# Substitutions in a nanobody against a polymerase little finger domain

The target is a DNA polymerase Y-family little finger domain-containing protein from Colwellia sp. PAMC 20917.

Target sequence: MYQRSFGIDHRQLETDRVRKSLAIETTFSQDLSGEKECESAVELLYEKLLVRLEKHQHMVINKQGIKLKFNDFTQTTVEQQSSHCDEKTFKQLLLKALLRSQSRGIRLIGLTLGFAEHNNKETQQLCFSL

Starting nanobody: QVQLVETGGGLVQAGGSLRLSCVASGGNFIIREVGWFRQAPGKERDFVAGILFNNNRTYYQDSVKGRFTISRDNAKNTVYLQMNSLKPEDTAVYYCKADVQDRRNPDDVFDVWGRGTLVTVSS

The predicted pose of the binder on its target:
């Protein structure tokens, strides 16, 4: 999905290269201020992230993260080590990130997966072969 | 290679006006948002005003609402900060920051900062 275009993803011409991360984000038409609104947004983003992840099934996940951008143009990122892409962890990270909101409106939420640097590299192959 | 250059700073008496410009140049990038920030001597860098390029929504620090206006001119790749009713406490180095996306690699998103322009408001 294109982040600037709702609905259908218009960015499918981008090349697939060895990635260190995969992200999905949205900018809201009106700022969010409530925990439930943010959780609903994470649920929608998570479903879109799963669709994008299907194109990168060979990648080994080592991190999940969430990003918030606030209405004063500051941002925060909360990450943790994870071997899976799961919605529960993103929601837990959201709650931690919301503690940093200081009553500021939230204009963007992003979800991020980090991948192990060993994908498609000799070191990764050696670790699994041994 | 995206570069941001601020211009329009200078010395002005309290109550006066200045217009800052942030000109973006250099490459195959899409600008997604631009913010103006300022840093007074001995203080941390603070947000002033911001604009989202997808919908032109604007944001302002409370202390500048009604006095400052952020705007853009797509034809000139320029974002402006019109500063009216200036006060001595507005004295700072003003920076623009852009969130940019690489046209060739859309997952490549990063911030670019300008070098800053000094605004001095004398009483």
């Amino acid at each position: 999905m294109y982040q600037r275009s709702f609905g259908i993803d218009h960015r499918q011409l981008e090349t697939d290269r060895v990635r260190k991360s995969l992200a999905i984000e949205t900018t809201f038409s009106q700022d969010l201020s409530g925990e439930k609104e943010c959780e609903s947004a994470v649920e929608l983003l998570y479903e879109k992230l799963l669709v994008r992840l299907e194109k990168h099934q060979h990648m080994v996940i080592n991190k999940q993260g969430i990003k918030l951008k606030f209405n004063d143009f500051t941002q925060t990122t909360v990450e943790q080590q994870s071997s899976h892409c799961d919605e529960k962890t993103f929601k837990q990270l959201l709650l931690k990130a919301l503690l940093r909101s200081q009553s500021r409106g939230i204009r963007l939420i992003g979800l991020t997966l980090g991948f192990a640097e060993h994908n498609n590299k000799e070191t990764q192959q050696l670790c699994f072969s041994l | 290679q995206v570069q941001l250059v601020e211009t329009g700073g200078g010395l002005v008496q309290a109550g006066g006006s200045l217009r800052l410009s942030c000109v973006a140049s250099g490459g195959n990038f899409i600008i997604r948002e631009v913010g103006w920030f300022r840093q007074a001597p001995g203080k941390e860098r603070d947000f002033v005003a911001g604009i989202l390029f997808n919908n032109n929504r604007t944001y302002y620090q409370d202390s500048v609402k009604g006095r400052f206006t952020i705007s853009r001119d797509n034809a000139k790749n320029t974002v402006y900060l019109q500063m009216n009713s200036l006060k001595p406490e507005d004295t700072a180095v003003y920076y623009c920051k852009a969130d940019v996306q690489d046209r060739r690699n859309p997952d490549d998103v990063f911030d670019v900062w300008g070098r800053g322009t000094l605004v001095t408001v004398s009483s």

Numbering is sequential along each chain, not by an antibody scheme. Nothing here is measured in a lab: structures and outcomes alike are computed.

In the starting design, the binder's E33 (CDR1), F47 (framework), L52 and Y59 (both CDR2) gather around target F73. Binder E33 also forms salt bridges with target K69 and R107, while binder R32 pairs with target E25. In CDR2, R57 and Y59 engage target D31. In CDR3, D99 pairs with target K69, and D107 with target R19 and R52.

Each design is built from the best so far, called the reference, and compared with it.

## E33D/G35W

Q: What happens when E33D shortens a CDR1 acid and G35W adds a large ring nearby?

A: The design scores far below the reference, with no reliable pose. Binder E33 bridges target K69 and R107, and G35 just grazes target F73. Aspartate may fall short, or tryptophan may crowd F73.

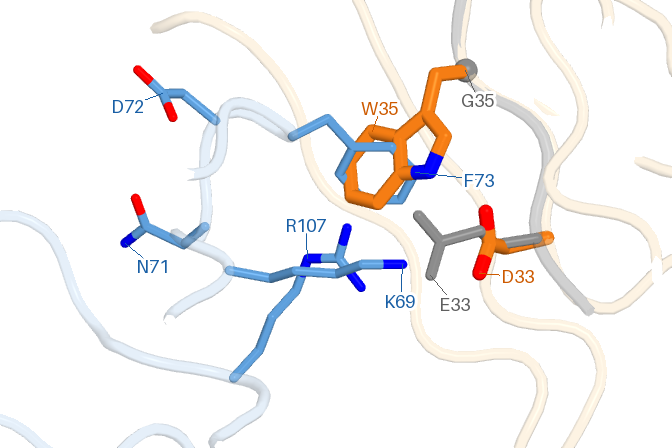
E33D/G35W on the earlier pose near target K69, F73 and R107, with old side chains gray, new ones orange and target residues blue. Only one of the repeated predictions is pictured each time, with dashes for its possible hydrogen bonds; the discussion ignores those that don't recur across predictions.

## G35K

Q: How does G35K fare alone?

A: It scores far below the reference. The binder's glycine lies at the edge of target F73, and with lysine no dependable pose emerges. A long, charged chain probably fits poorly beside that ring and the positive target R107.

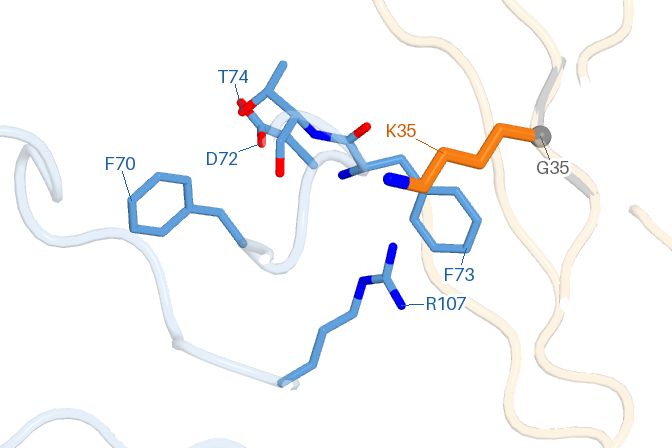
G35K on the earlier pose, near target D72, F73 and R107.

## G50K/P106M

Q: What follows from G50K in CDR2 with P106M in CDR3?

A: A score far below the reference, and an uncertain placement. Binder G50 brushes target F73, while P106 has no lasting contact. Lysine could crowd the ring, though losing proline could also loosen CDR3.

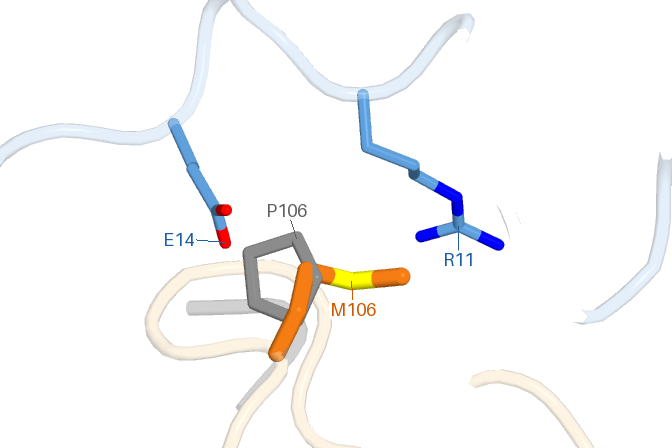
P106M on the earlier pose, near target R11 and E14.

## R32Q/N54Y

Q: R32Q removes a CDR1 charge and N54Y adds a CDR2 ring. What results?

A: The pair scores far below the reference and finds no clear pose. Binder R32 sits near the like-charged target K67 and K69, but its salt bridge to target E25 may outweigh that repulsion. Tyrosine might also be too large where binder N54 skims target T27.

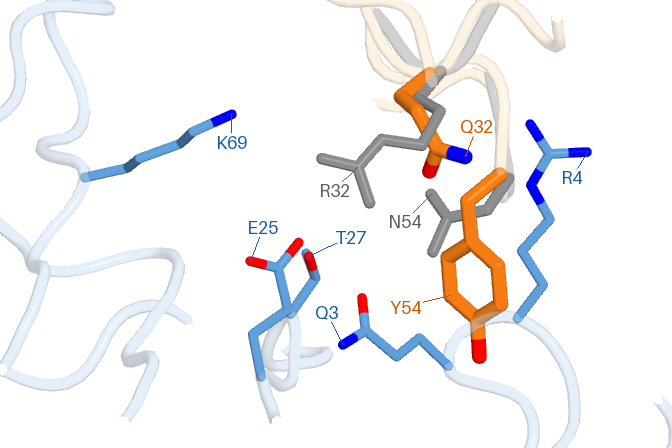
R32Q/N54Y on the earlier pose, near target E25, T27 and K69.

## D99N/D107S

Q: What if D99N/D107S neutralizes two CDR3 acids?

A: The score falls far below the reference, and docking becomes unreliable. Neutral side chains cannot make the salt bridges from binder D99 to target K69, or from binder D107 to target R19 and R52. Either loss could matter.

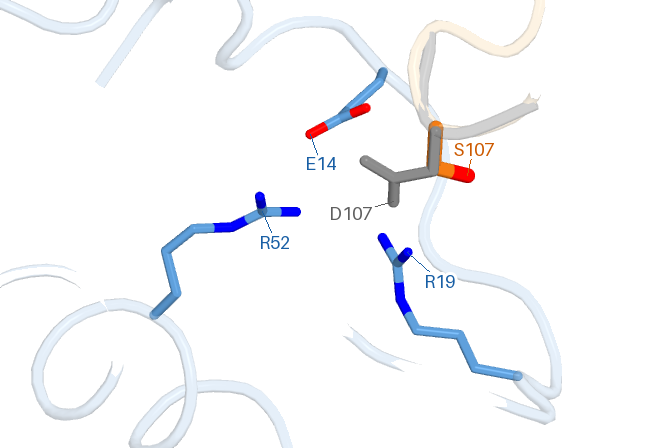
D107S on the earlier pose, near target R19 and R52.

## I30R/N54D

Q: How does the design respond to I30R in CDR1 and N54D in CDR2?

A: It scores above the reference and replaces it, so both substitutions carry forward. The pose shifts. Binder position 30 has no steady contact before or after, and position 54 loses its faint touch on target T27. These contacts do not explain the gain.

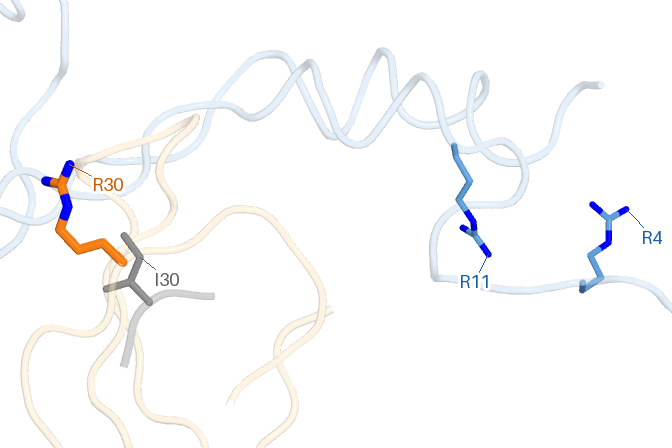
I30R, with target R4 and R11.

## R32L/D107W

Q: What comes of trading two charges for hydrophobic groups in R32L/D107W?

A: This design scores far below the reference, without a trustworthy pose. Leucine cannot replace binder R32's bridge to target E25, nor tryptophan binder D107's bridges to target R19 and R52. Those charged partners probably favor opposite charges.

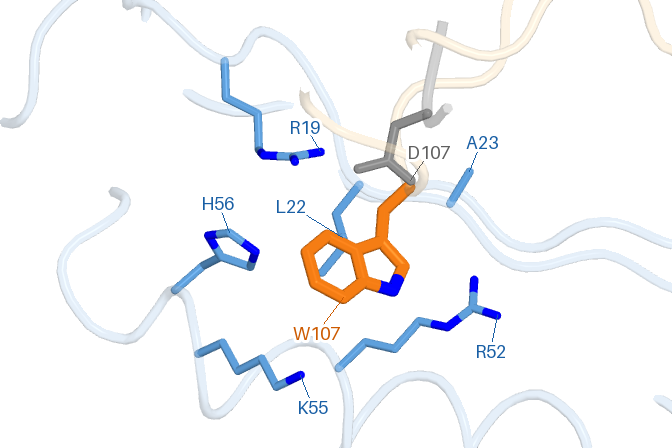
D107W, with target R19, R52 and K55.

## L52W

Q: What does L52W do in CDR2?

A: It scores far below the reference. Binder L52 rests against target F73, and with tryptophan the complex has no convincing arrangement. Aromatic rings can stack, but this site seems to lack the room.

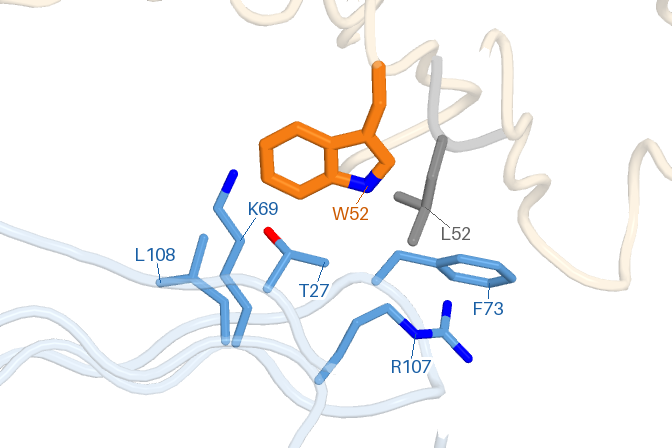
L52W, with target T27, F73 and R107.

## G50A/L52I

Q: How do the conservative CDR2 substitutions G50A/L52I compare?

A: Together they score far below the reference and leave the pose unresolved. Both binder positions border target F73. Alanine adds a methyl group and isoleucine moves a branch toward the backbone, and either might upset a close fit.

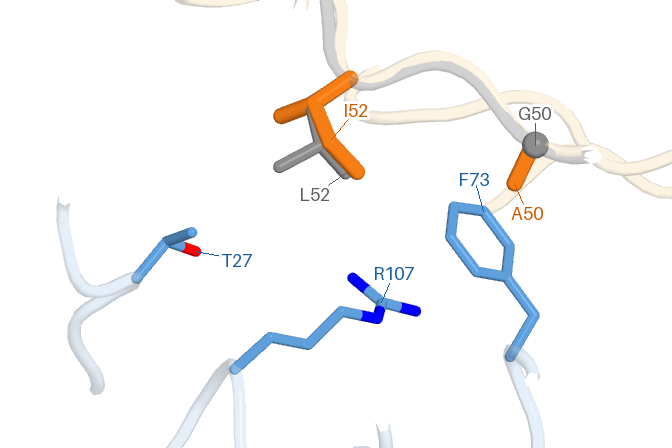
G50A/L52I on the earlier pose, near target T27, F73 and R107.

## L52Q/R57G

Q: Where does L52Q/R57G leave CDR2 and the design?

A: The design scores far below the reference, with no settled placement. Glutamine puts a polar group where binder L52 meets target F73. Glycine removes binder R57's salt bridge to target D31 and its hydrogen bond to the backbone of target S29. The effects cannot be separated.

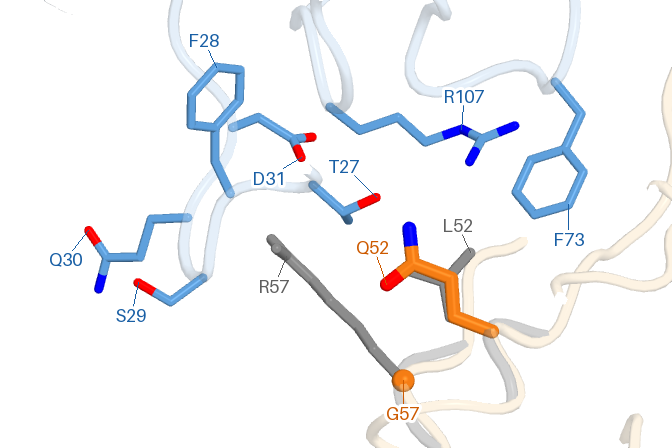
L52Q/R57G on the earlier pose, near target S29, D31 and F73.

## L52V

Q: What is the effect of L52V, one carbon smaller?

A: It scores above the reference, and V52 is kept. The binder's valine lies against target F73, as leucine does. Taken with L52W, this suggests that a compact hydrophobic group fits best.

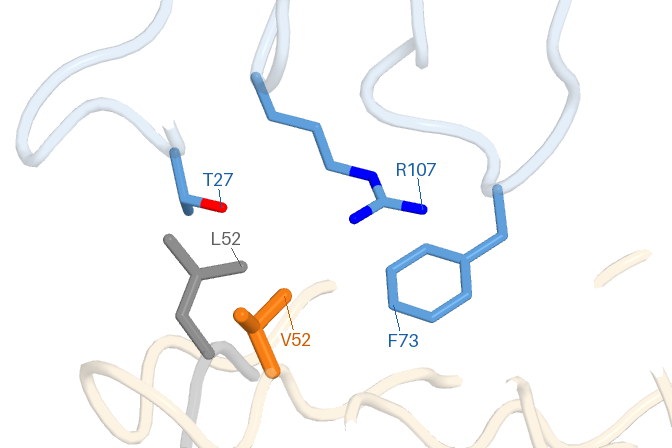
L52V, with target T27, F73 and R107.

## G50D/F110E

Q: G50D/F110E adds acids to CDR2 and CDR3. How does it score?

A: Far below the reference, with no credible pose. Aspartate brings bulk and charge where binder G50 grazes target F73. Binder F110 has no regular target contact, although replacing it could disturb the nanobody's own packing.

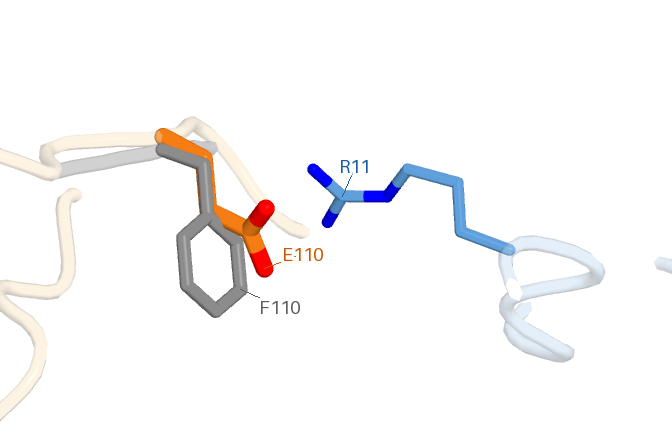
F110E on the earlier pose, near target R11.

## G50P/D107S

Q: What happens with G50P in CDR2 and D107S in CDR3?

A: The variant scores far below the reference and cannot be placed reliably. Proline may distort the binder's backbone beside target F73, and serine gives up binder D107's remaining salt bridge, to target R19.

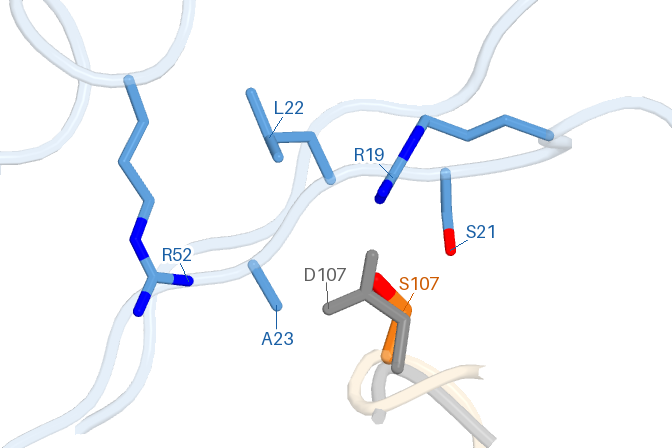
D107S on the earlier pose, near target R19 and R52.

## V52W/R57Y

Q: How does V52W/R57Y fare, with two new rings in CDR2?

A: It scores far below the reference, and its pose is indeterminate. Tryptophan at binder position 52 again probably crowds target F73. Tyrosine also lacks the charge that pairs binder R57 with target D31.

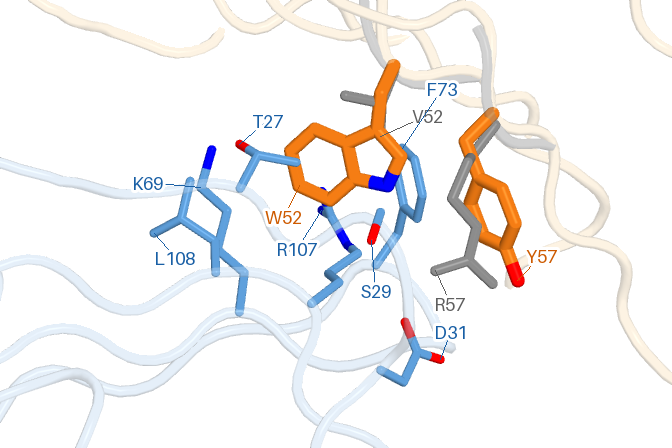
V52W/R57Y on the earlier pose, near target S29, D31 and F73.

## Y59W/D99E

Q: What results from enlarging a CDR2 ring and lengthening a CDR3 acid in Y59W/D99E?

A: The design scores above the reference, and both substitutions stay. Like tyrosine, binder W59 hydrogen-bonds to target D31 and lies against target N71, F73 and R107. Binder E99 keeps the bridge to target K69.

Elsewhere, binder R57 gains a hydrogen bond to the backbone of target F28, while binder E33 stops packing against target K69 and binder D107 loses its bridge to target R19. A broader ring or a longer acid may improve the fit, but neither is tested alone.

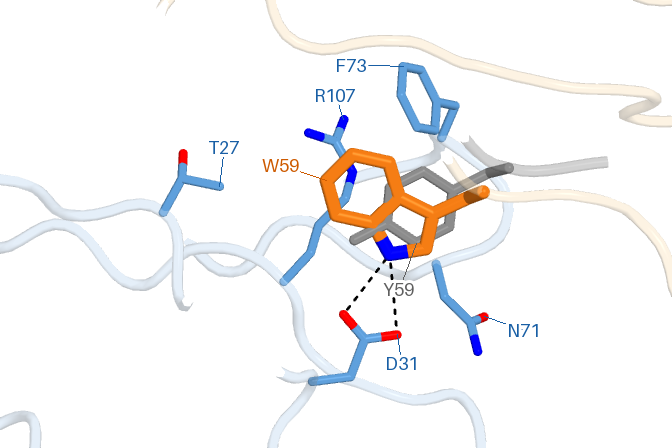
Y59W, with target D31, N71, F73 and R107.

## W59Y/D108N

Q: What if W59Y restores tyrosine while D108N neutralizes a CDR3 acid?

A: The score drops below the reference. Binder position 59 keeps the same partners, and position 108 has none that last. Binder V52 regains contact with target F73 and binder D107 its bridge to target R19, but binder R57 comes away from target Q30. The smaller ring or the lost charge could be responsible.

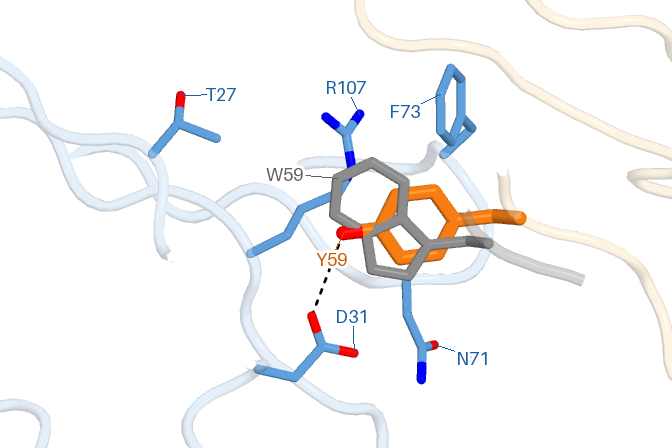
W59Y, with target D31, N71, F73 and R107.

## W59Y/D108P

Q: How does W59Y do alongside D108P?

A: This design also scores below the reference, and the pose shifts. Binder Y59 retains tryptophan's partners, and P108 makes no steady contact. Both reversions are consistent with a preference for tryptophan, but both also remove binder D108, so the cause stays open.

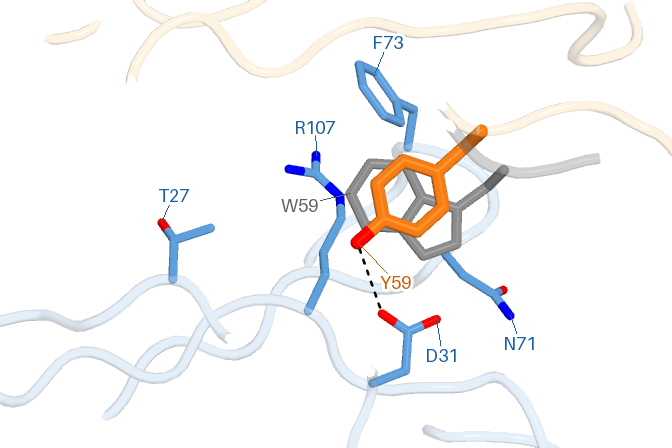
W59Y, with target T27, D31, N71 and F73.

## What this target wants

The best design carries I30R/L52V/N54D/Y59W/D99E. It scores far above the start, and its predicted interface is confident.

Final nanobody: QVQLVETGGGLVQAGGSLRLSCVASGGNFRIREVGWFRQAPGKERDFVAGIVFDNNRTWYQDSVKGRFTISRDNAKNTVYLQMNSLKPEDTAVYYCKAEVQDRRNPDDVFDVWGRGTLVTVSS

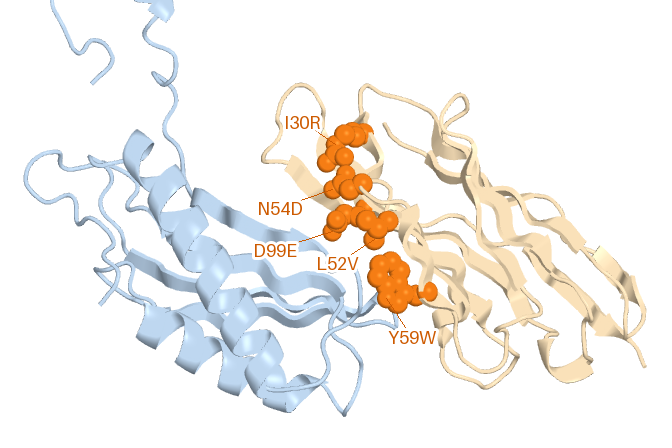
The final complex, with the target pale blue, the binder pale orange and side chains that differ from the start as orange spheres.

The predictions favor a close fit around target F73, supplied by binder E33, F47 and a large aromatic at 59. Binder position 52 prefers a compact hydrophobic residue, and its valine ends up against target T27.

Around this core, they favor complementary charges: binder acids at 33 and 99 for target K69, with E33 also reaching target R107, and binder arginines at 32 and 57 for target E25 and D31. Binder R57 also hydrogen-bonds to the backbone of target F28 and S29. Binder R30 and D54 accompany a gain but have no evident contact role.

The clearest things to avoid in the binder are lysine at 35 and tryptophan at 52, each tested alone. Every design that replaces binder G50, R32, R57 or D107 also scores far lower, though always with a second substitution, and D107's salt bridges are absent from the final interface. On these predictions, the safer course is to keep the glycines beside target F73 and preserve the charge pairs around it.